The target is DOPA 4,5-dioxygenase from Abyssibacter: MIVQAASHPAWFHLHIYFDAQTQATARQLRQQILMEDWPLAYVGTLIPHAIGPHPRPMFELHAASAHLDAVCARLEARRGPHSVLIHPVQADEYAAHTRDARWLGPALALRLDRL

The starting binder is a nanobody, numbered sequentially along its chain: QVQLQESGGGLVQAGGSLRLSCAASGNIDSIEEMGWYRQAPGKERELVASIIDDDLTRYADSVKGRFTISRDNAKNTVYLQMNSLKPEDTAVYYCAASDGVFNPYPGYKGDPNRYWGQGTQVTVSS

Predicted complex (target, then binder):
Amino acid sequence: MIVQAASHPAWFHLHIYFDAQTQATARQLRQQILMEDWPLAYVGTLIPHAIGPHPRPMFELHAASAHLDAVCARLEARRGPHSVLIHPVQADEYAAHTRDARWLGPALALRLDRL
Amino acid sequence: QVQLQESGGGLVQAGGSLRLSCAASGNIDSIEEMGWYRQAPGKERELVASIIDDDLTRYADSVKGRFTISRDNAKNTVYLQMNSLKPEDTAVYYCAASDGVFNPYPGYKGDPNRYWGQGTQVTVSS
């Protein structure tokens, strides 16, 4: 039996976390992303509180799989103190936020029971 | 929930002008971007112009210098002034609003917080 190619995620979400002390630098980073026209389908607004599985304030970016490496390289250079969660968009959200997730900077303890 | 109401479309001869309006109502406090997309028969929907907050604008290359987007925050309304119209501008024009910033990307089905108007037909005859 020949197993054909596994499906690959078409989309990734990236979450850039901040707190009250770093909200200004998160806003500045977001503005740089918008002004430099990064290869993203969506740049979310700053959410100034924990929401769902996210234990801290954050904003999110949506990237096509083809652009993910370029976006991650730019974030590694620019993120400063901000941790970044990178996860595939897929039906299994628990796996997306655990097994299949990547981090730039220190990983945070996600609220997985809120998925 | 956000509702968008478009007006101002119609039939115009090449070289003419139209002004589209889009009024937003509902839970609009979080809306960051408003703008206009268009879709011609057999083509994908494309960004025409958008305004983020009240001063950052984006335009498709094909409309720069001819179209102007503006926003009246007191009325929660955006306008698209379309000058020097060409037959290639013929399309259904859709107002869109979002609590973030979208870029057109084929196949993207992402943000449930993006809202669309019903569309208004613009037809430019030679």

All structures and binding outcomes here are computed predictions, and none has been measured experimentally.

What happens when the binder takes the substitutions E32S in CDR1 and G107S in CDR3?

Result: Predicted affinity is much lower, and the starting design remains the template. Binder E32 forms a salt bridge with R30 on a target helix, which a short, neutral serine cannot reproduce. G107 only grazes target W11, but a glycine can also permit a turn that other residues resist. Either loss could matter, and the variant cannot be placed reliably enough to tell.

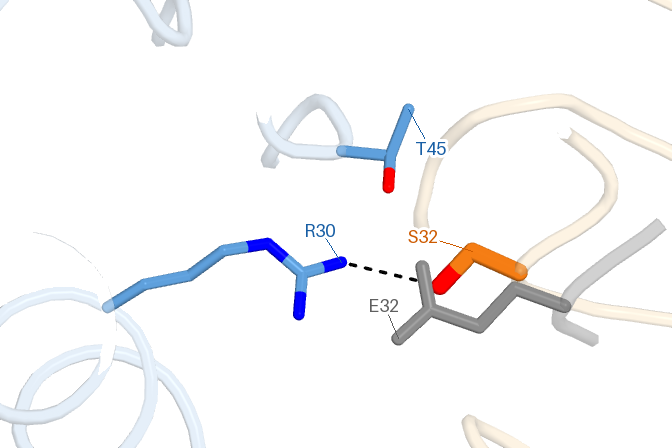
E32S near target R30 and T45, with the old side chain in gray, the new one in orange and target residues in blue. These views use one predicted model apiece and draw its polar contacts as dashes; the text goes by what most predictions agree on, which may be fewer bonds.

How does D53G in CDR2 fare alongside F102Y in CDR3?

Result: This variant is predicted to bind better and becomes the template. Binder position 53 has no consistent contact with the target before or after. At 102, tyrosine rests against target Y42 as phenylalanine does, keeping the aromatic pairing while adding a hydroxyl. The contacts do not explain the gain or assign it to either substitution.

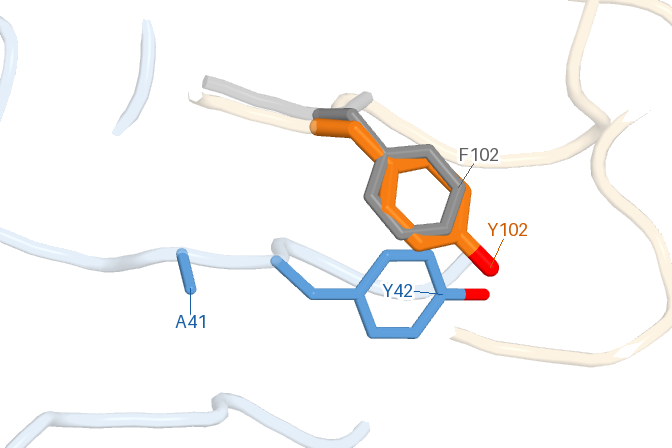
F102Y beside target A41 and Y42.

What do V101L and D111L, both in CDR3, do?

Result: The pair is expected to hurt badly and is dropped. In the template, binder V101 sits against L34 on the target helix while its backbone hydrogen-bonds to V43 on a target strand. The longer leucine might disturb that fit. D111 has no lasting target contact, although replacing its charge with a hydrophobic group could alter the loop. With no trustworthy binding pose, both explanations stay open.

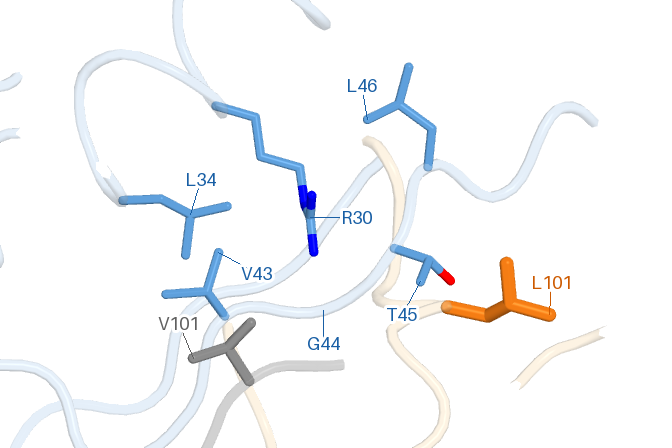
V101L laid onto the earlier design's pose, near target R30, L34 and V43.

What about E33N in CDR1 with N103R and D111G in CDR3?

Result: The variant underperforms by a wide margin in silico, so the template stays. Binder N103 lies against target A41 and hydrogen-bonds to the backbones of A41 and L40. Arginine keeps the backbone bond to A41 and gains a salt bridge with target D37, but gives up the packing and the L40 bond. Elsewhere in the binder, position 33 stays off the interface, G111 brushes target H62, and P112 meets target Y42. The salt bridge is not enough to carry this combination, and the cost could come from any of the substitutions.

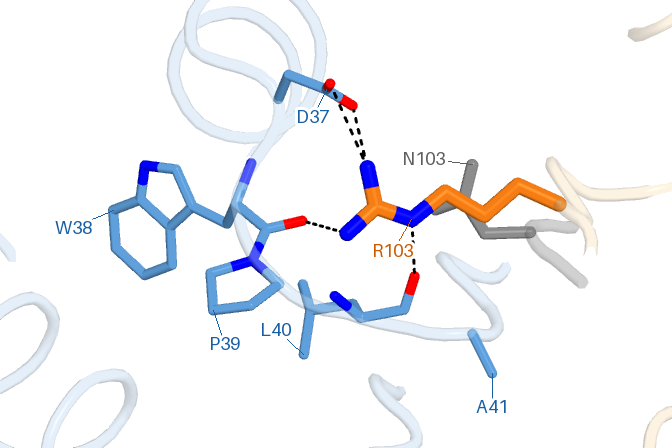
N103R with target D37, L40 and A41.

What follows from exchanging CDR3 rings through Y102W and Y105H?

Result: Predicted affinity is about the same, and the template is kept. Binder W102 leaves target Y42 and only skims A41, while binder D111 now meets Y42. Binder Y105 spreads across target W11, L40, A41, A64 and H67, whereas the smaller histidine retains only W11. That so much packing can go at no evident cost hints that a ring against W11 is the useful part, though the substitutions could offset each other.

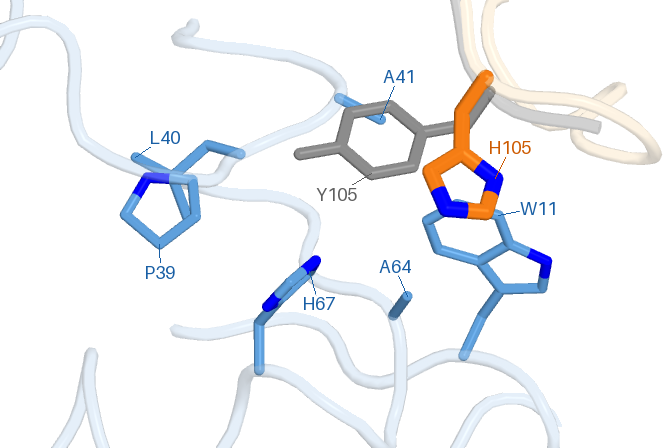
Y105H among target W11, L40, A41, A64 and H67.

How does the binder respond to I52G in CDR2 and Y105M in CDR3?

Result: It is predicted to bind far worse, and neither substitution is kept. Binder M105 still reaches target W11, L40 and A41 and adds P39, but loses A64 and H67. Binder Y102 also comes off target Y42, which P112 now touches, and the backbone of binder G107 hydrogen-bonds to W11. A flexible methionine may be a poor stand-in for a flat ring. Position 52 has no regular target contact in either form, but removing its side chain could weaken the nanobody's own packing.

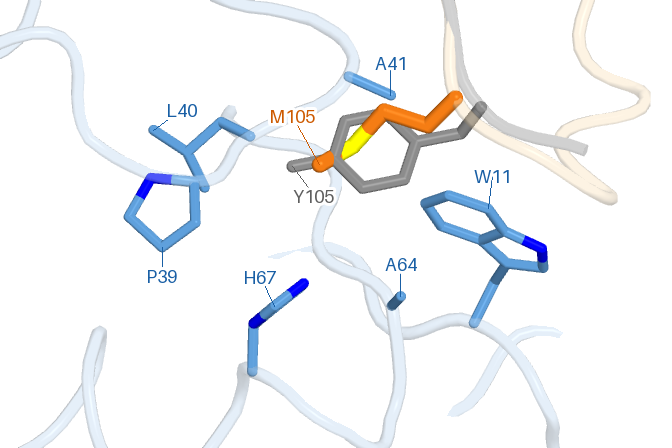
Y105M with target W11, P39, L40, A41, A64 and H67.

What is the effect of D99R and N103Y in CDR3?

Result: The variant outperforms the template in silico and replaces it. Binder D99 hydrogen-bonds to target Y42, while R99 gives that up and just grazes T45. Binder Y103 trades asparagine's hydrogen bond to the L40 backbone for packing against both target L40 and A41, and it keeps the backbone bond to A41. A ring covering these nonpolar residues is a plausible source of the gain, although D99R may contribute.

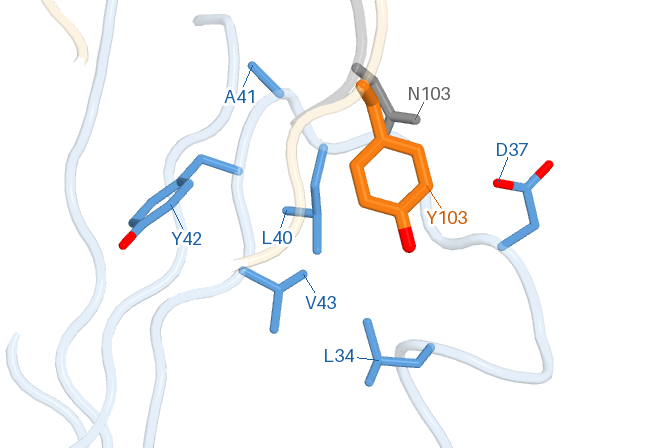
N103Y near target L34, L40, A41 and V43.

What comes of combining E32N, Y102V and Y108R?

Result: Predicted affinity falls sharply, leaving the template unchanged. In CDR1, N32 hydrogen-bonds to target R30 and touches T45, but the charge pairing is gone. In CDR3, V102 still meets target Y42. Binder Y108 lies against target W11, A41, Y42 and H62, and arginine keeps W11, A41 and the hydrogen bond to H62 while losing the other packing. Binder Y105 also loses a hydrogen bond to target H67. Binder G100 and N113 make new contacts with Y42, but these apparently cannot make up for the lost charge and rings.

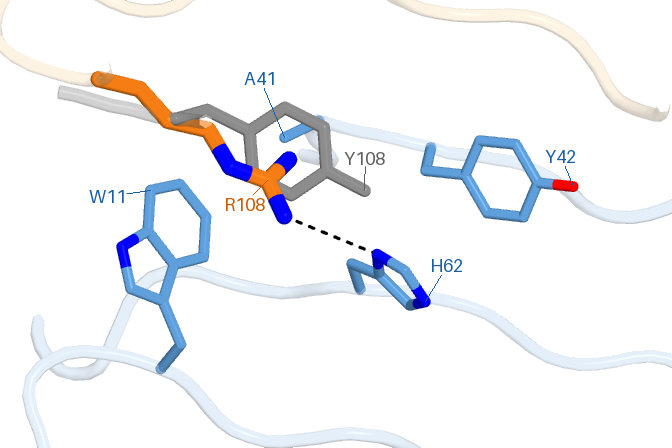
Y108R with target W11, A41, Y42 and H62.

How do G100N, P106A and Y108L in CDR3 compare with the template?

Result: Together they are predicted to destabilize the complex severely, and they are discarded. No reliable pose emerges, so the only clues are the template's contacts. Binder G100 sits lightly against target R30 and the stretch from Y42 to T45, where a side chain may not fit. P106 grazes target W11 and probably stiffens the loop. Leucine at 108 can supply neither tyrosine's flat face nor its hydrogen bond to target H62.

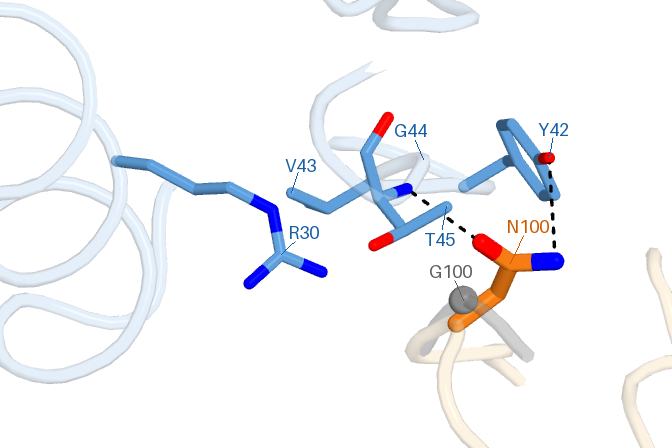
G100N near target R30, Y42, V43, G44 and T45.

What if CDR3 takes Y102F, Y105F and N113G?

Result: The variant performs about as well in silico, and the template stands. Binder F102 stays on target Y42. F105 loses the hydrogen bond to target H67 but keeps the packing on W11, A41, A64 and H67 and adds L40. G113 gives up a faint contact with Y42. The rings at 102 and 105 appear to matter more than their hydroxyls, which also cautions against crediting the earlier gain to F102Y alone.

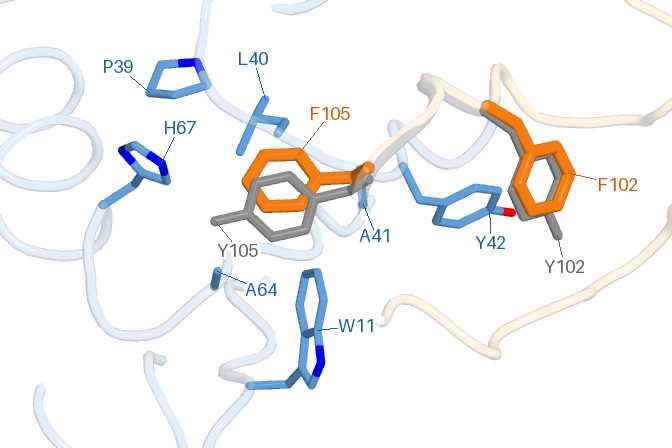
Y105F and Y102F with target W11, L40, Y42, A64 and H67.

What happens with E33L in CDR1 and N113G in CDR3?

Result: Predicted binding is essentially unchanged, so the pair is not adopted. Neither glutamate nor leucine at binder position 33 engages the target consistently, and glycine at 113 removes only a slight touch on target Y42. The outcome fits two positions that contribute little directly.

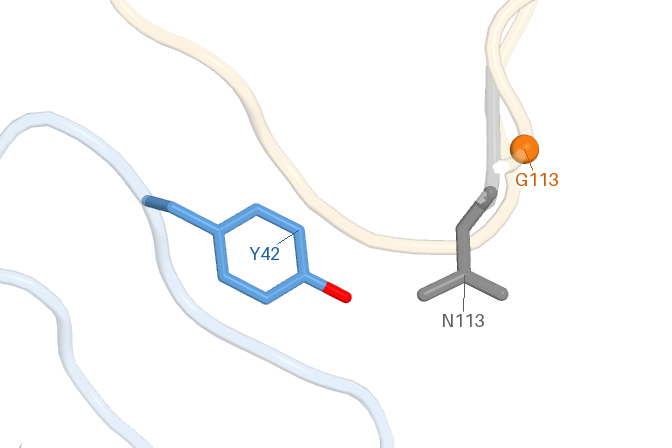
N113G near target Y42.

How do G100F and Y103V in CDR3 turn out?

Result: This combination is predicted to bind much worse and is set aside. Phenylalanine puts a bulky ring where binder G100 passes close to the target. Valine at 103 could still make the backbone bond to target A41, but has less surface to lay on L40 and A41. Crowding and lost packing are both plausible, though the variant has no dependable pose in which to check them.

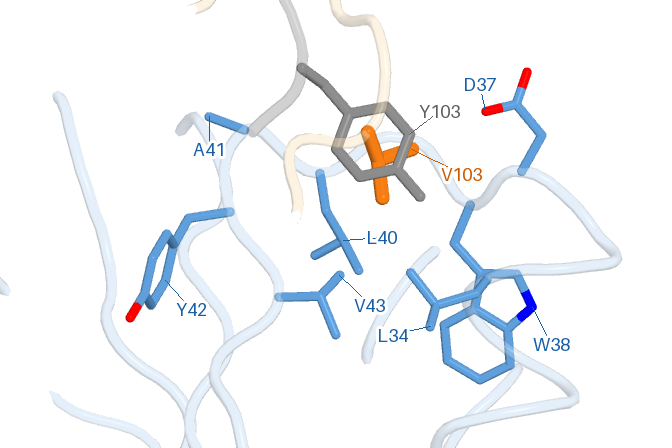
Y103V near target L34, L40, A41 and V43.

What does pairing V101Y with Y105L in CDR3 do?

Result: Predicted affinity is far lower, and the template is retained. The placement on the target is again uncertain. Tyrosine is much larger than binder V101, which fits beside target L34 and V43, and the earlier variant with leucine here also fared poorly. L105 removes the ring facing target W11, as methionine did. Both patterns are suggestive, but every one of these variants carries another substitution.

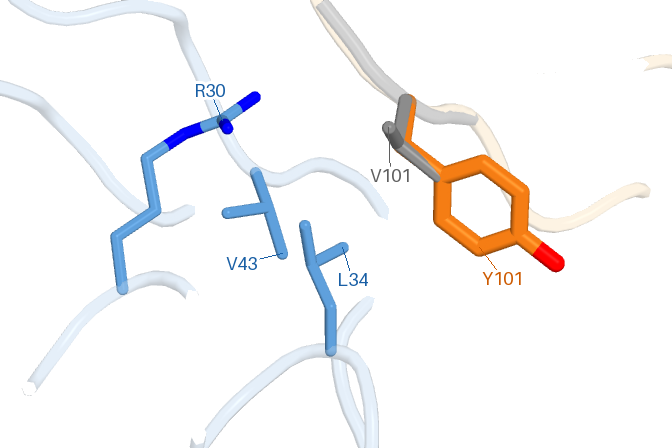
V101Y with target R30, L34 and V43.

What results from E33L, P112G and N113G together?

Result: The set is predicted to stabilize the complex, and it becomes the template. None of the new side chains or glycines holds a steady target contact, yet binder R58 in CDR2 gains a salt bridge with D37 on a target loop. Because E33L and N113G made no clear difference on the same template, P112G appears to tip the balance, at least in their company. Replacing a rigid proline with glycine may let CDR3 relax and the nanobody settle with R58 in reach of D37.

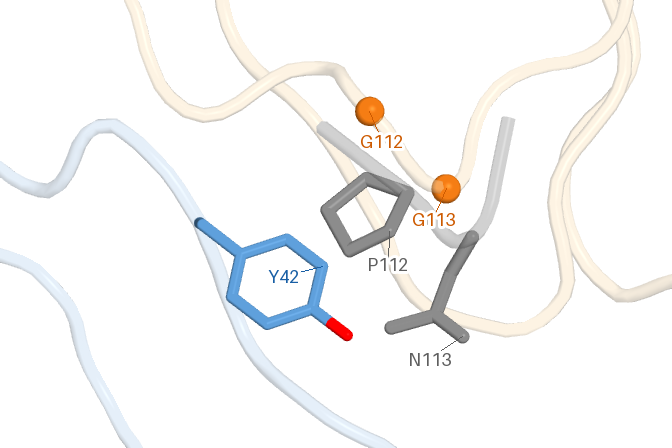
N113G and P112G near target Y42.

How does R58K in CDR2 fare with G100N and Y103P in CDR3?

Result: These substitutions are expected to hurt greatly and are not carried forward. Lysine keeps the charge of binder R58 but has a shorter reach toward target D37. N100 again fills the close approach that glycine leaves open. Proline at 103 has no backbone NH to donate, so it could break the pairing with target A41 as well as remove the ring. No credible pose is available to separate these effects.

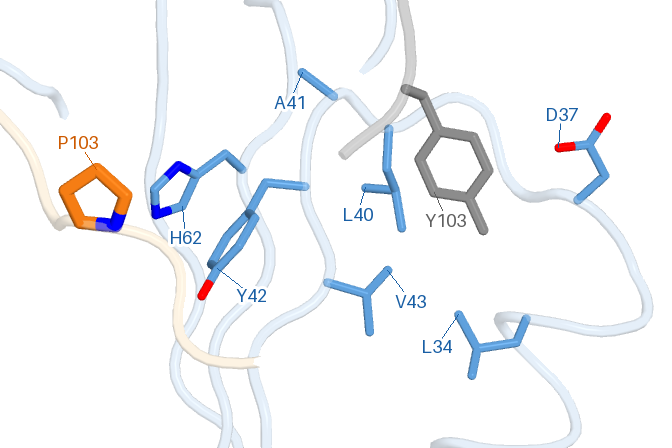
Y103P laid onto the earlier design's pose, near target L40, A41 and Y42.

The best design overall carries E33L, D53G, D99R, F102Y, N103Y, P112G and N113G. It has a confidently modelled interface and is predicted to bind far better than the start: QVQLQESGGGLVQAGGSLRLSCAASGNIDSIELMGWYRQAPGKERELVASIIGDDLTRYADSVKGRFTISRDNAKNTVYLQMNSLKPEDTAVYYCAASRGVYYPYPGYKGDGGRYWGQGTQVTVSS

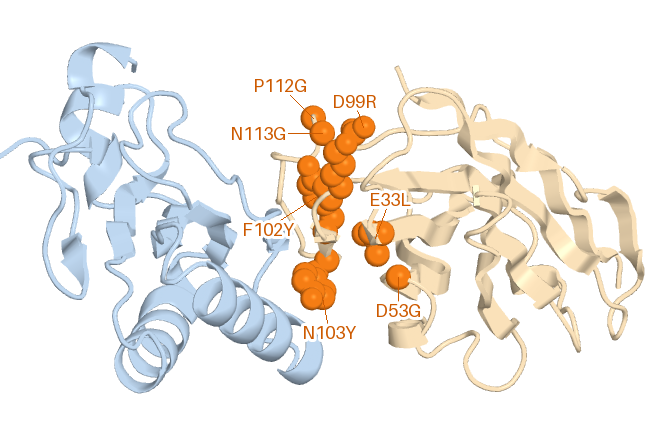
The whole final complex, with the target in pale blue, the binder in pale orange and side chains that differ from the start as orange spheres.

What does this target want from a binder?

The predictions favor a CDR3 that runs along the target's A41 to V43 strand, held by backbone hydrogen bonds from binder positions 101 and 103. They favor glycine at 100 and a compact valine at 101, which shares target L34 with binder L56. Aromatic side chains carry much of the remaining interface: binder 102 on target Y42, 103 on L40 and A41, 105 on W11, A64 and H67, and 108 on W11, A41, Y42 and H62. Positions 102 and 105 tolerate other rings, while Y108 also supplies a hydrogen bond to H62.

Around this core, the predictions favor complementary charges, with binder E32 facing target R30 and binder R58 facing target D37, and flexibility at binder 112. They disfavor variants that enlarge 100 or 101, neutralize 32, or replace the rings at 103, 105 or 108 with nonaromatic side chains. Since the substitutions come in groups, these preferences are inferences from recurring patterns.